The target is a WYL domain-containing protein from Sphingopyxis: MNIIELAVEALDRAIPLCILYEGKPKTIEVHAVGLSVKDNAPVIRGFQIDGEASRPLPCWALLRVDKIEEAGFGTPTSDAPRPGYVQGDKQMSKIIREIVL

The starting design is a 93-residue minibinder: HREESEEEEEEEEERRRRVRKLAERLDKEIRILETVPPDAENILRVAREIIIYLQLFFNRAEGGGREEAERFAARFEAVLARRLAELEEEEAQ

Predicted structure:
């Protein structure tokens, strides 16, 4: 199962996704999977609940799939959708899957 | 057949390389847990990061890799228990 498939599955099943992003361990709650407006590369809109971040947790992030080195399902259950998620993410040129509010 | 066999061999080597990298990162983080200053914030922060690495390792640990993952988990649990006991003892003084 590739990373996009894992992210969609995590979103659909309400399971957190554990990743290594640029070598940093992160646990995220996937809210949308799509393509970046900048270059149509795959991206994930995630709410980071644990791990290493440059901002205080919890925080929103738009993560590039090509920078994810590892991905797998986490535990416990995801509490998505989180306050602050905006339907129709404007940073995505195409939305492959998005959480239902 | 030859191109398919080479592709399969390259994929297997890449998989092994990724597992090895996870193991190296996990070993390093557990060593950090052994030595971080004895305060609850540092111990728990490092412990939560190790849990993320363990989850990723277990997700990849199909077949024979499960034993190695279980050994990492056991080592982590032992180190964490020791560090928490040390913290409790220090706070009681």
């Amino acid at each position: 199962m590739n990373i996009i498939e894992l992210a969609v599955e995590a979103l659909d099943r309400a399971i957190p996704l554990c990743i290594l992003y640029e070598g940093k361990p992160k646990t995220i709650e996937v809210h949308a999977v799509g393509l970046s407006v900048k270059d149509n590369a795959p991206v994930i809109r995630g709410f980071q609940i644990d791990g290493e971040a440059s901002r205080p947790l919890p925080c929103w992030a738009l993560l590039r799939v090509d920078k994810i080195e590892e991905a797998g399902f986490g535990t416990p259950t995801s509490d998505a959708p989180r306050p602050g998620y905006v339907q129709g993410d404007k940073q995505m040129s195409k939305i492959i899957r998005e959480i239902v509010l | 057949h030859r191109e398919e066999s080479e592709e399969e061999e390259e994929e297997e080597e890449e998989r092994r390389r990724r597992v090895r990298k996870l193991a190296e990162r996990l070993d390093k983080e557990i060593r950090i847990l052994e030595t971080v200053p004895p305060d609850a914030e540092n111990i728990l922060r490092v412990a939560r990061e190790i849990i993320i690495y363990l989850q990723l390792f277990f997700n990849r640990a199909e077949g024979g890799g499960r034993e190695e993952a279980e050994r990492f988990a056991a080592r982590f649990e032992a180190v964490l228990a020791r560090r928490l006991a040390e913290l409790e003892e220090e706070e009681a003084q």

The site is mostly strand, with a largely nonpolar patch at target Cys18, Ile19, Leu20 and Pro25, and acidic side chains at target Asp50, Glu52, Glu69 and Glu70. The binder lays its second helix across this surface, with some help from its first. All structures and binding outcomes here come from computation, and none has been measured. Each step mutates the working design, meaning the best binder so far.

Q: True or false: I52V with Y53F weakens predicted binding.

A: True, and by a lot. In the starting design, binder Ile52 rests against target Cys18, Pro25 and Lys26, while binder Tyr53 covers target Leu20 and Pro25. The mutations trim a carbon from one and a hydroxyl from the other. The variant cannot be placed reliably on the target, and the two effects cannot be separated.

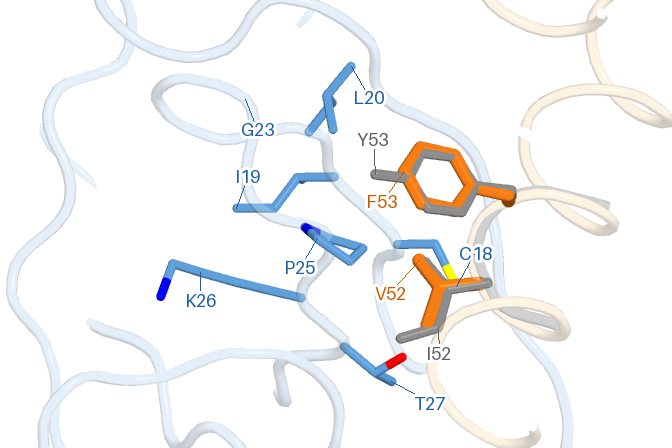
I52V and Y53F near target Cys18, Leu20 and Pro25, with old side chains gray, new ones orange and target residues blue. Only one of the repeated predictions is pictured each time, with dashes for its possible hydrogen bonds; some don't hold up in repeat predictions, and the text doesn't count them.

Q: Thinking about I52T, R60A, G64F and L87A. Worth it?

A: Probably not; predicted binding falls steeply, and no dependable pose emerges. Binder Arg60 gives up the charge that pairs with target Glu70, and position 52 becomes smaller and more polar. Binder Gly64 and Leu87, in the third helix, have no lasting target contact, though replacing them could affect the fold.

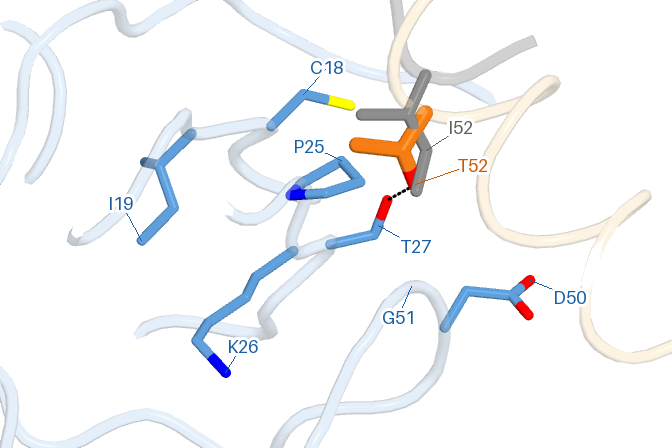
I52T near target Cys18, Pro25, Lys26 and Thr27.

Q: Following R25H, E49Y, Y53F and Q55K, how does the binder compare with the working design?

A: It is predicted to bind far worse. The mutations replace binder Arg25, which forms a salt bridge with target Glu69, and binder Gln55, which hydrogen-bonds to target Thr75. They also alter two neighbors of target Pro25. With the variant's placement uncertain, no single loss can be blamed.

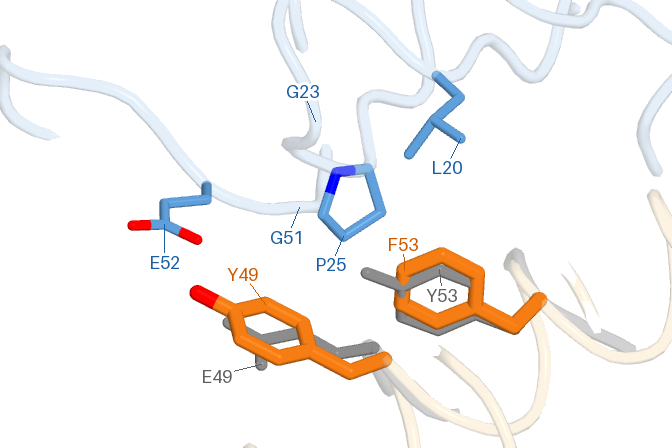
E49Y and Y53F near target Leu20, Pro25 and Glu52.

Q: True or false: combining R18Y, L22A, E49Q and I52L weakens predicted binding.

A: True, greatly, and the complex has no clear geometry. Binder Leu22 leans on target Glu70, which alanine may be too short to reach. Leucine at binder position 52 keeps isoleucine's size but moves its branch, possibly spoiling the fit against target Pro25. The other two mutations may also contribute.

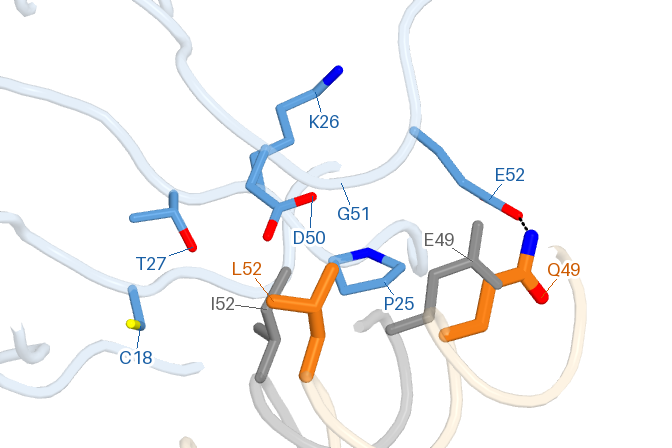
I52L and E49Q near target Cys18, Pro25 and Glu52.

Q: Are R18N, R48Y, Y53L and N59W worth making together?

A: Probably not; a large loss of binding is predicted. Binder Asn59 sits against target Gly72 and hydrogen-bonds to the backbone of target Phe73, so close that tryptophan may not fit. Side chains facing target Asp50 and Leu20 change too, and without a credible pose the cause stays open.

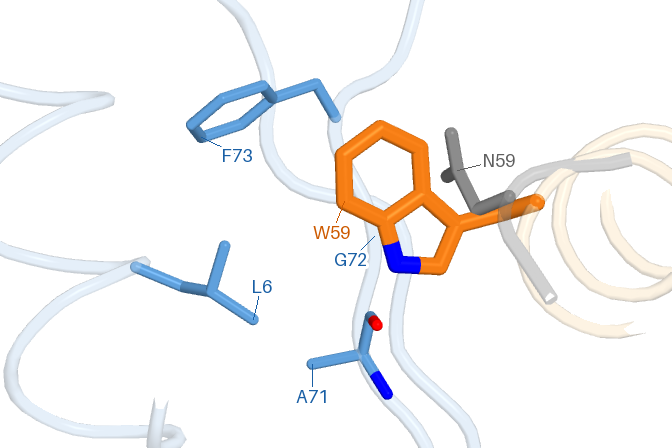
N59W near target Ala71, Gly72 and Phe73.

Q: Following I52V and A85G, how does binding compare with the working design?

A: It is computed to be far worse, with no settled pose. Binder Ala85 makes no steady target contact, although glycine can destabilize a helix. Valine at 52 now appears in two large losses, hinting that it covers the patch around target Pro25 less well, but neither tests it alone.

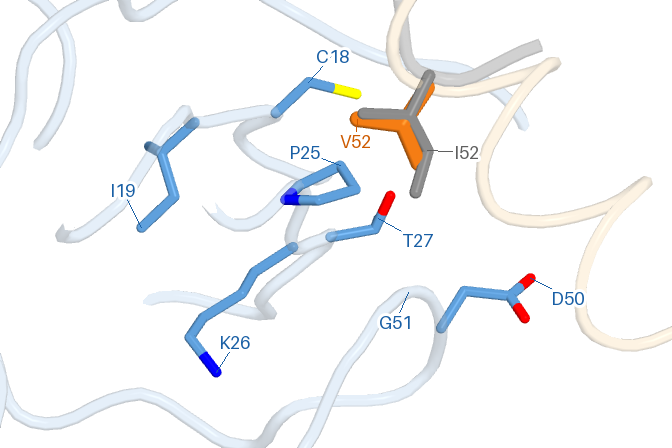
I52V near target Cys18, Pro25 and Lys26.

Q: True or false: E49K with I51R weakens predicted binding.

A: False; predicted binding strengthens, and both mutations enter the working design. Binder Glu49 holds a negative charge close to target Glu52. Lysine keeps the contact with target Pro25 and turns that repulsion into a salt bridge, a plausible source of the gain. Binder Arg51 has no steady partner here, but its share cannot be excluded. Meanwhile, binder Gln55 moves its hydrogen bond from target Thr75 to the backbone of target Phe73.

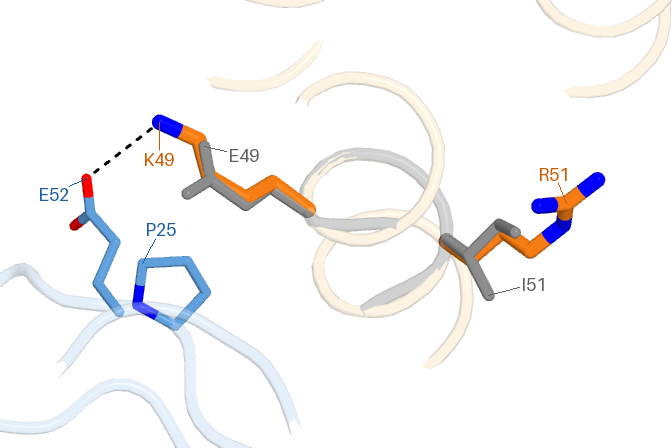
E49K and I51R, with target Pro25 and Glu52.

Q: Thinking about A92G. Worth it?

A: Not for binding; no change is expected. This position at the end of the binder's third helix makes no lasting target contact as either residue. The working design keeps alanine.

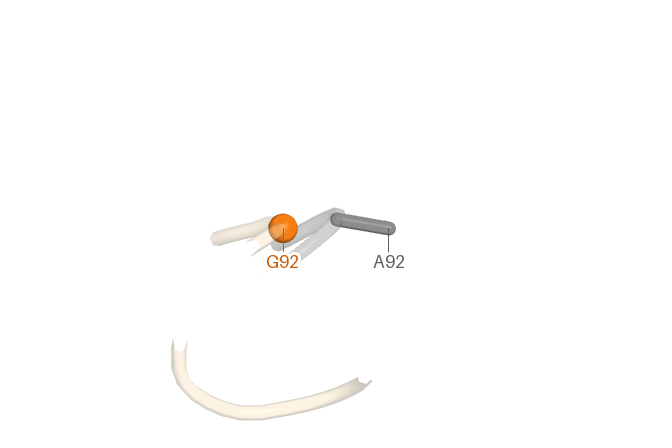
A92G, with no target residue close enough to draw.

Q: Following I52T alone, how does the binder compare with the working design?

A: It is predicted to bind better, and Thr52 is carried forward. Threonine keeps isoleucine's contacts with target Pro25 and Lys26, touches target Cys18 and adds a hydrogen bond to target Thr27. Valine has a similar shape but no hydroxyl, which may explain the contrast. Nearby, binder Arg51 takes over the salt bridge to target Asp50 from binder Arg48, whose backbone now bonds to that of target Gly51, while the first helix loses some packing. The earlier loss involving I52T presumably reflects its companion mutations or the different background.

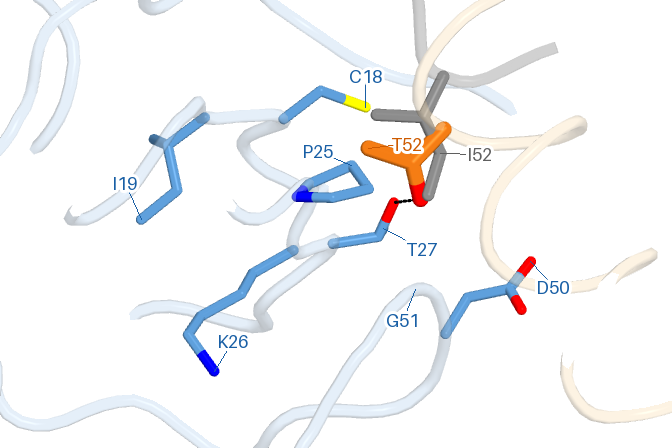
I52T near target Pro25, Thr27, Asp50 and Gly51.

Q: True or false: L22F with R48W weakens predicted binding.

A: True, sharply. Yet binder Phe22 gains contact with target Glu70, and binder Trp48 keeps the contacts with target Asp50 and Gly51 while reaching target Leu57. These contacts do not explain the drop. Losing a positive charge beside an acidic surface is one possibility.

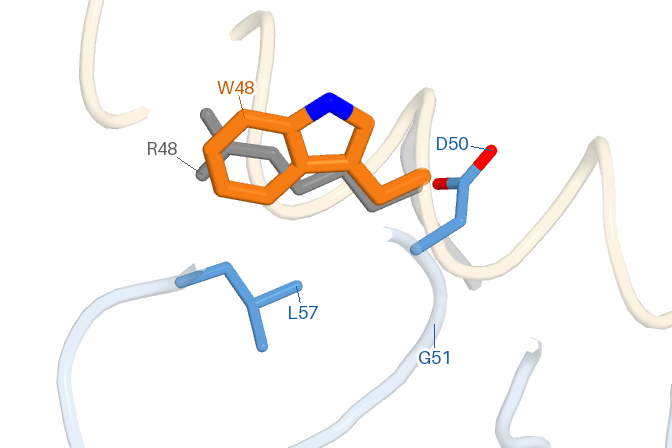
R48W near target Asp50, Gly51 and Leu57.

Q: Is I43V worth making?

A: Not for binding, which is predicted to stay about level. Although it lies on the binder's second helix, position 43 does not engage the target with either side chain. Isoleucine stays.

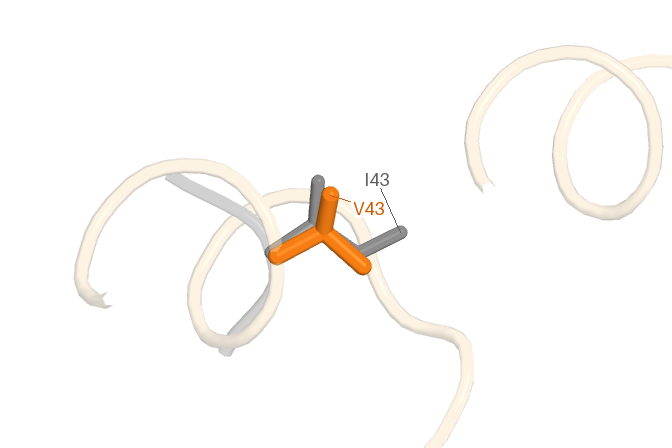
I43V, with no target residue within drawing range.

Q: Following R48H, how does binding compare with the working design?

A: It is predicted to be worse. Histidine preserves the backbone bond to target Gly51, hydrogen-bonds to target Asp50 and touches target Leu57. It is mostly uncharged, however, so this acidic neighborhood may prefer arginine's charge to extra contacts, a reading that also fits the tryptophan variant.

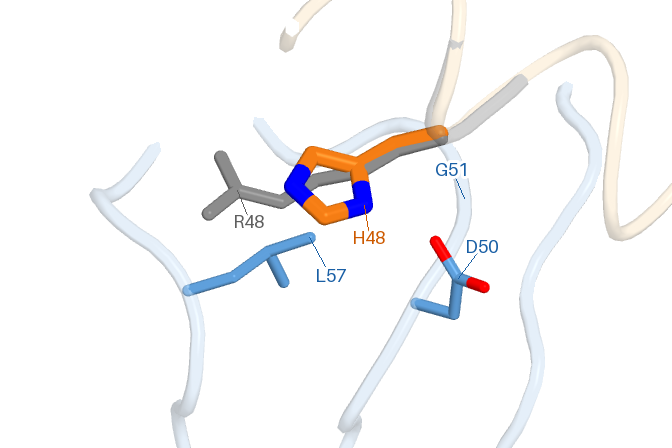
R48H near target Asp50, Gly51 and Leu57.

Q: True or false: Q55P weakens predicted binding.

A: False; it barely shifts in the model. Proline still lies against target Cys18 and Gly74 but loses glutamine's hydrogen bond to target Thr75. That bond may be dispensable, or offset by new packing of binder Arg48 on target Leu57 and binder Leu56 on target Glu70. The working design keeps Gln55.

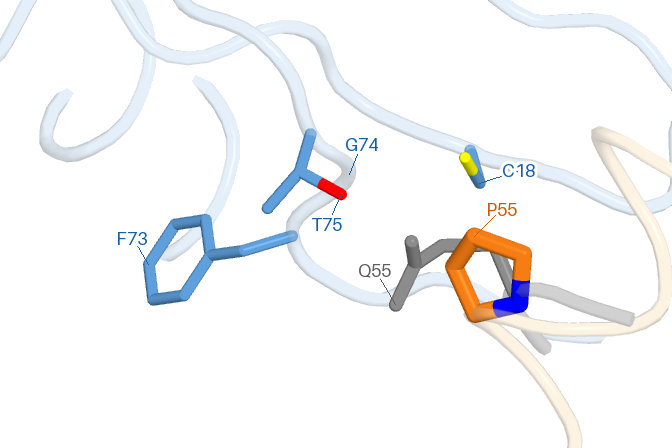
Q55P near target Cys18, Gly74 and Thr75.

Q: Thinking about L56Y. Worth it?

A: Probably not; predicted binding drops heavily. Binder Leu56 nestles among target Cys18, Ile19, Leu20 and Ala71, in the middle of the site. The variant has no trustworthy pose, suggesting that tyrosine's larger ring and polar tip do not suit this snug, nonpolar spot.

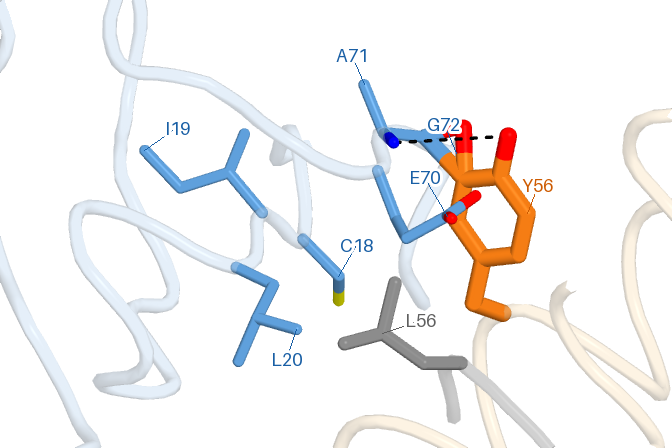
L56Y near target Cys18, Ile19, Leu20 and Ala71.

Q: Following R18G, R48D, R51Y and Y53F, how does the binder compare with the working design?

A: It is expected to bind far worse, and its placement is unresolved. Binder Arg18 and Arg51 surrender the charges that pair with target Glu70 and Asp50, respectively, while binder Asp48 would put one acid beside another. Poorer charge matching is a likely cause, though Y53F could also matter.

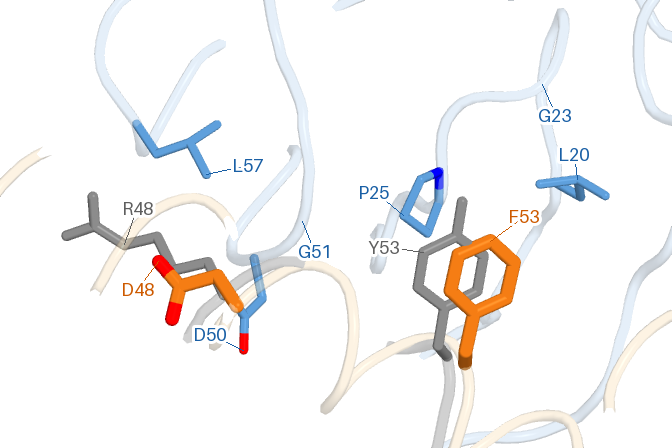
R48D and Y53F near target Leu20, Pro25 and Asp50.

Q: True or false: T52Y with R60A weakens predicted binding.

A: True, severely, leaving no convincing pose. Tyrosine is probably too bulky for the space where binder Thr52 bonds to target Thr27, and alanine cannot replace the salt bridge from binder Arg60 to target Glu70. Either or both may be responsible.

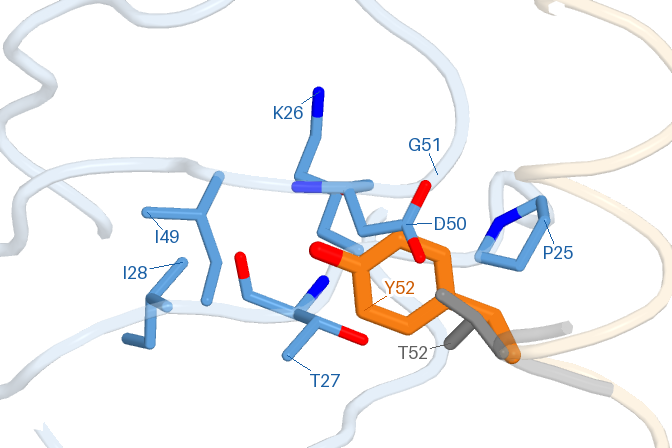
T52Y laid onto the earlier design's pose, near target Pro25, Lys26 and Thr27.

Q: Are H1D, K28E, N59A and A69L worth making together?

A: Probably, yes. A gain in binding is predicted, and all four join the working design. Of these binder positions, only 59 steadily touches the target: alanine stays against target Gly72 but gives up the bond to the backbone of target Phe73. Binder Arg48 gains target Leu57, and binder Leu56 trades target Leu20 for Glu70. A small, helix-favoring residue may suit this close approach, but the three mutations away from the interface could share the credit.

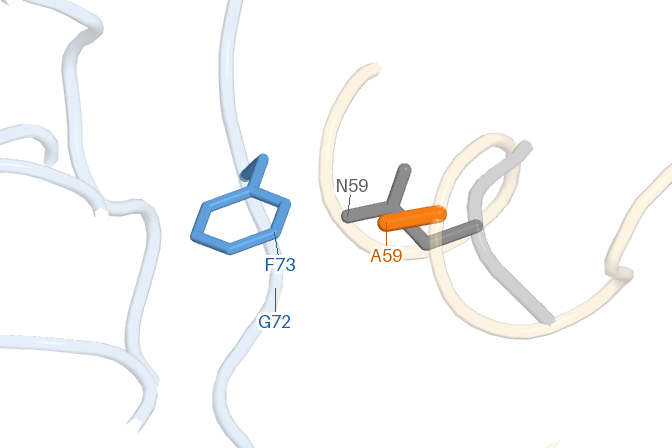
N59A near target Gly72 and Phe73.

Q: Following P37R, how does binding compare with the working design?

A: It is predicted to be comparable. Position 37 sits in a binder loop, where neither residue finds a regular target partner, so added positive charge appears not to help just anywhere. Proline stays.

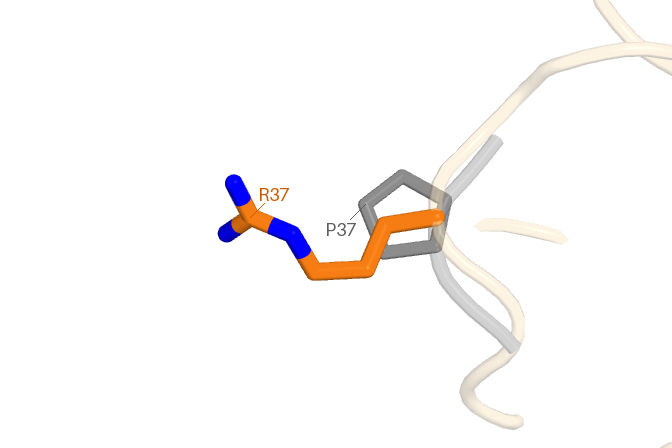
P37R, with no target residue near enough to show.

Q: True or false: I32E weakens predicted binding.

A: False; computed binding hardly moves. Neither side chain at this position in the binder's first helix keeps contact with the target, and the mutation is not adopted.

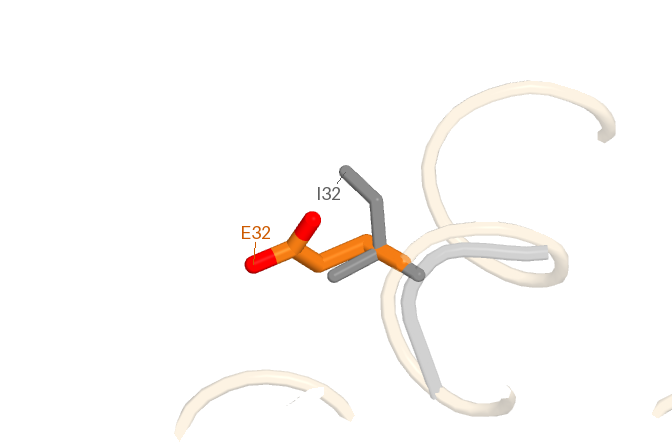
I32E, with no target residue close enough to appear.

The best design overall carries H1D, K28E, E49K, I51R, I52T, N59A and A69L. It has a confidently modelled interface and is predicted to bind far better than the start.

Its sequence is: DREESEEEEEEEEERRRRVRKLAERLDEEIRILETVPPDAENILRVARKIRTYLQLFFARAEGGGREELERFAARFEAVLARRLAELEEEEAQ

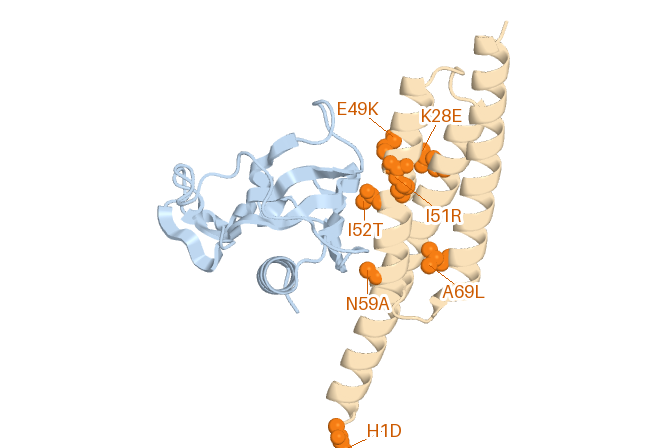
The whole final complex, with the target pale blue, the binder pale orange and side chains that differ from the start as orange spheres.

The predictions favor a helix with a closely fitted center. At binder position 56 they favor leucine over tyrosine, against target Cys18, Ile19 and Ala71. At 52 they favor threonine, which both touches target Pro25 and bonds to target Thr27. Binder Tyr53, over target Leu20 and Pro25, looks worth keeping, although it is only ever replaced alongside other mutations. Alanine is enough at binder position 59, opposite target Gly72, and position 55 tolerates losing its hydrogen bond.

Around that center, the predictions favor positive side chains facing the target's acids: binder Arg48 and Arg51 by target Asp50, binder Lys49 by target Glu52, and binder Arg18 and Arg60 by target Glu70. Only Arg48 is tested alone, and Lys49 ends up touching its partner without a steady salt bridge. The predictions discourage removing these charges, setting acid against acid, or putting aromatic rings at binder positions 48, 52, 56 and 59, with the clearest evidence at 48 and 56. Single mutations away from the interface leave predicted binding about where it is.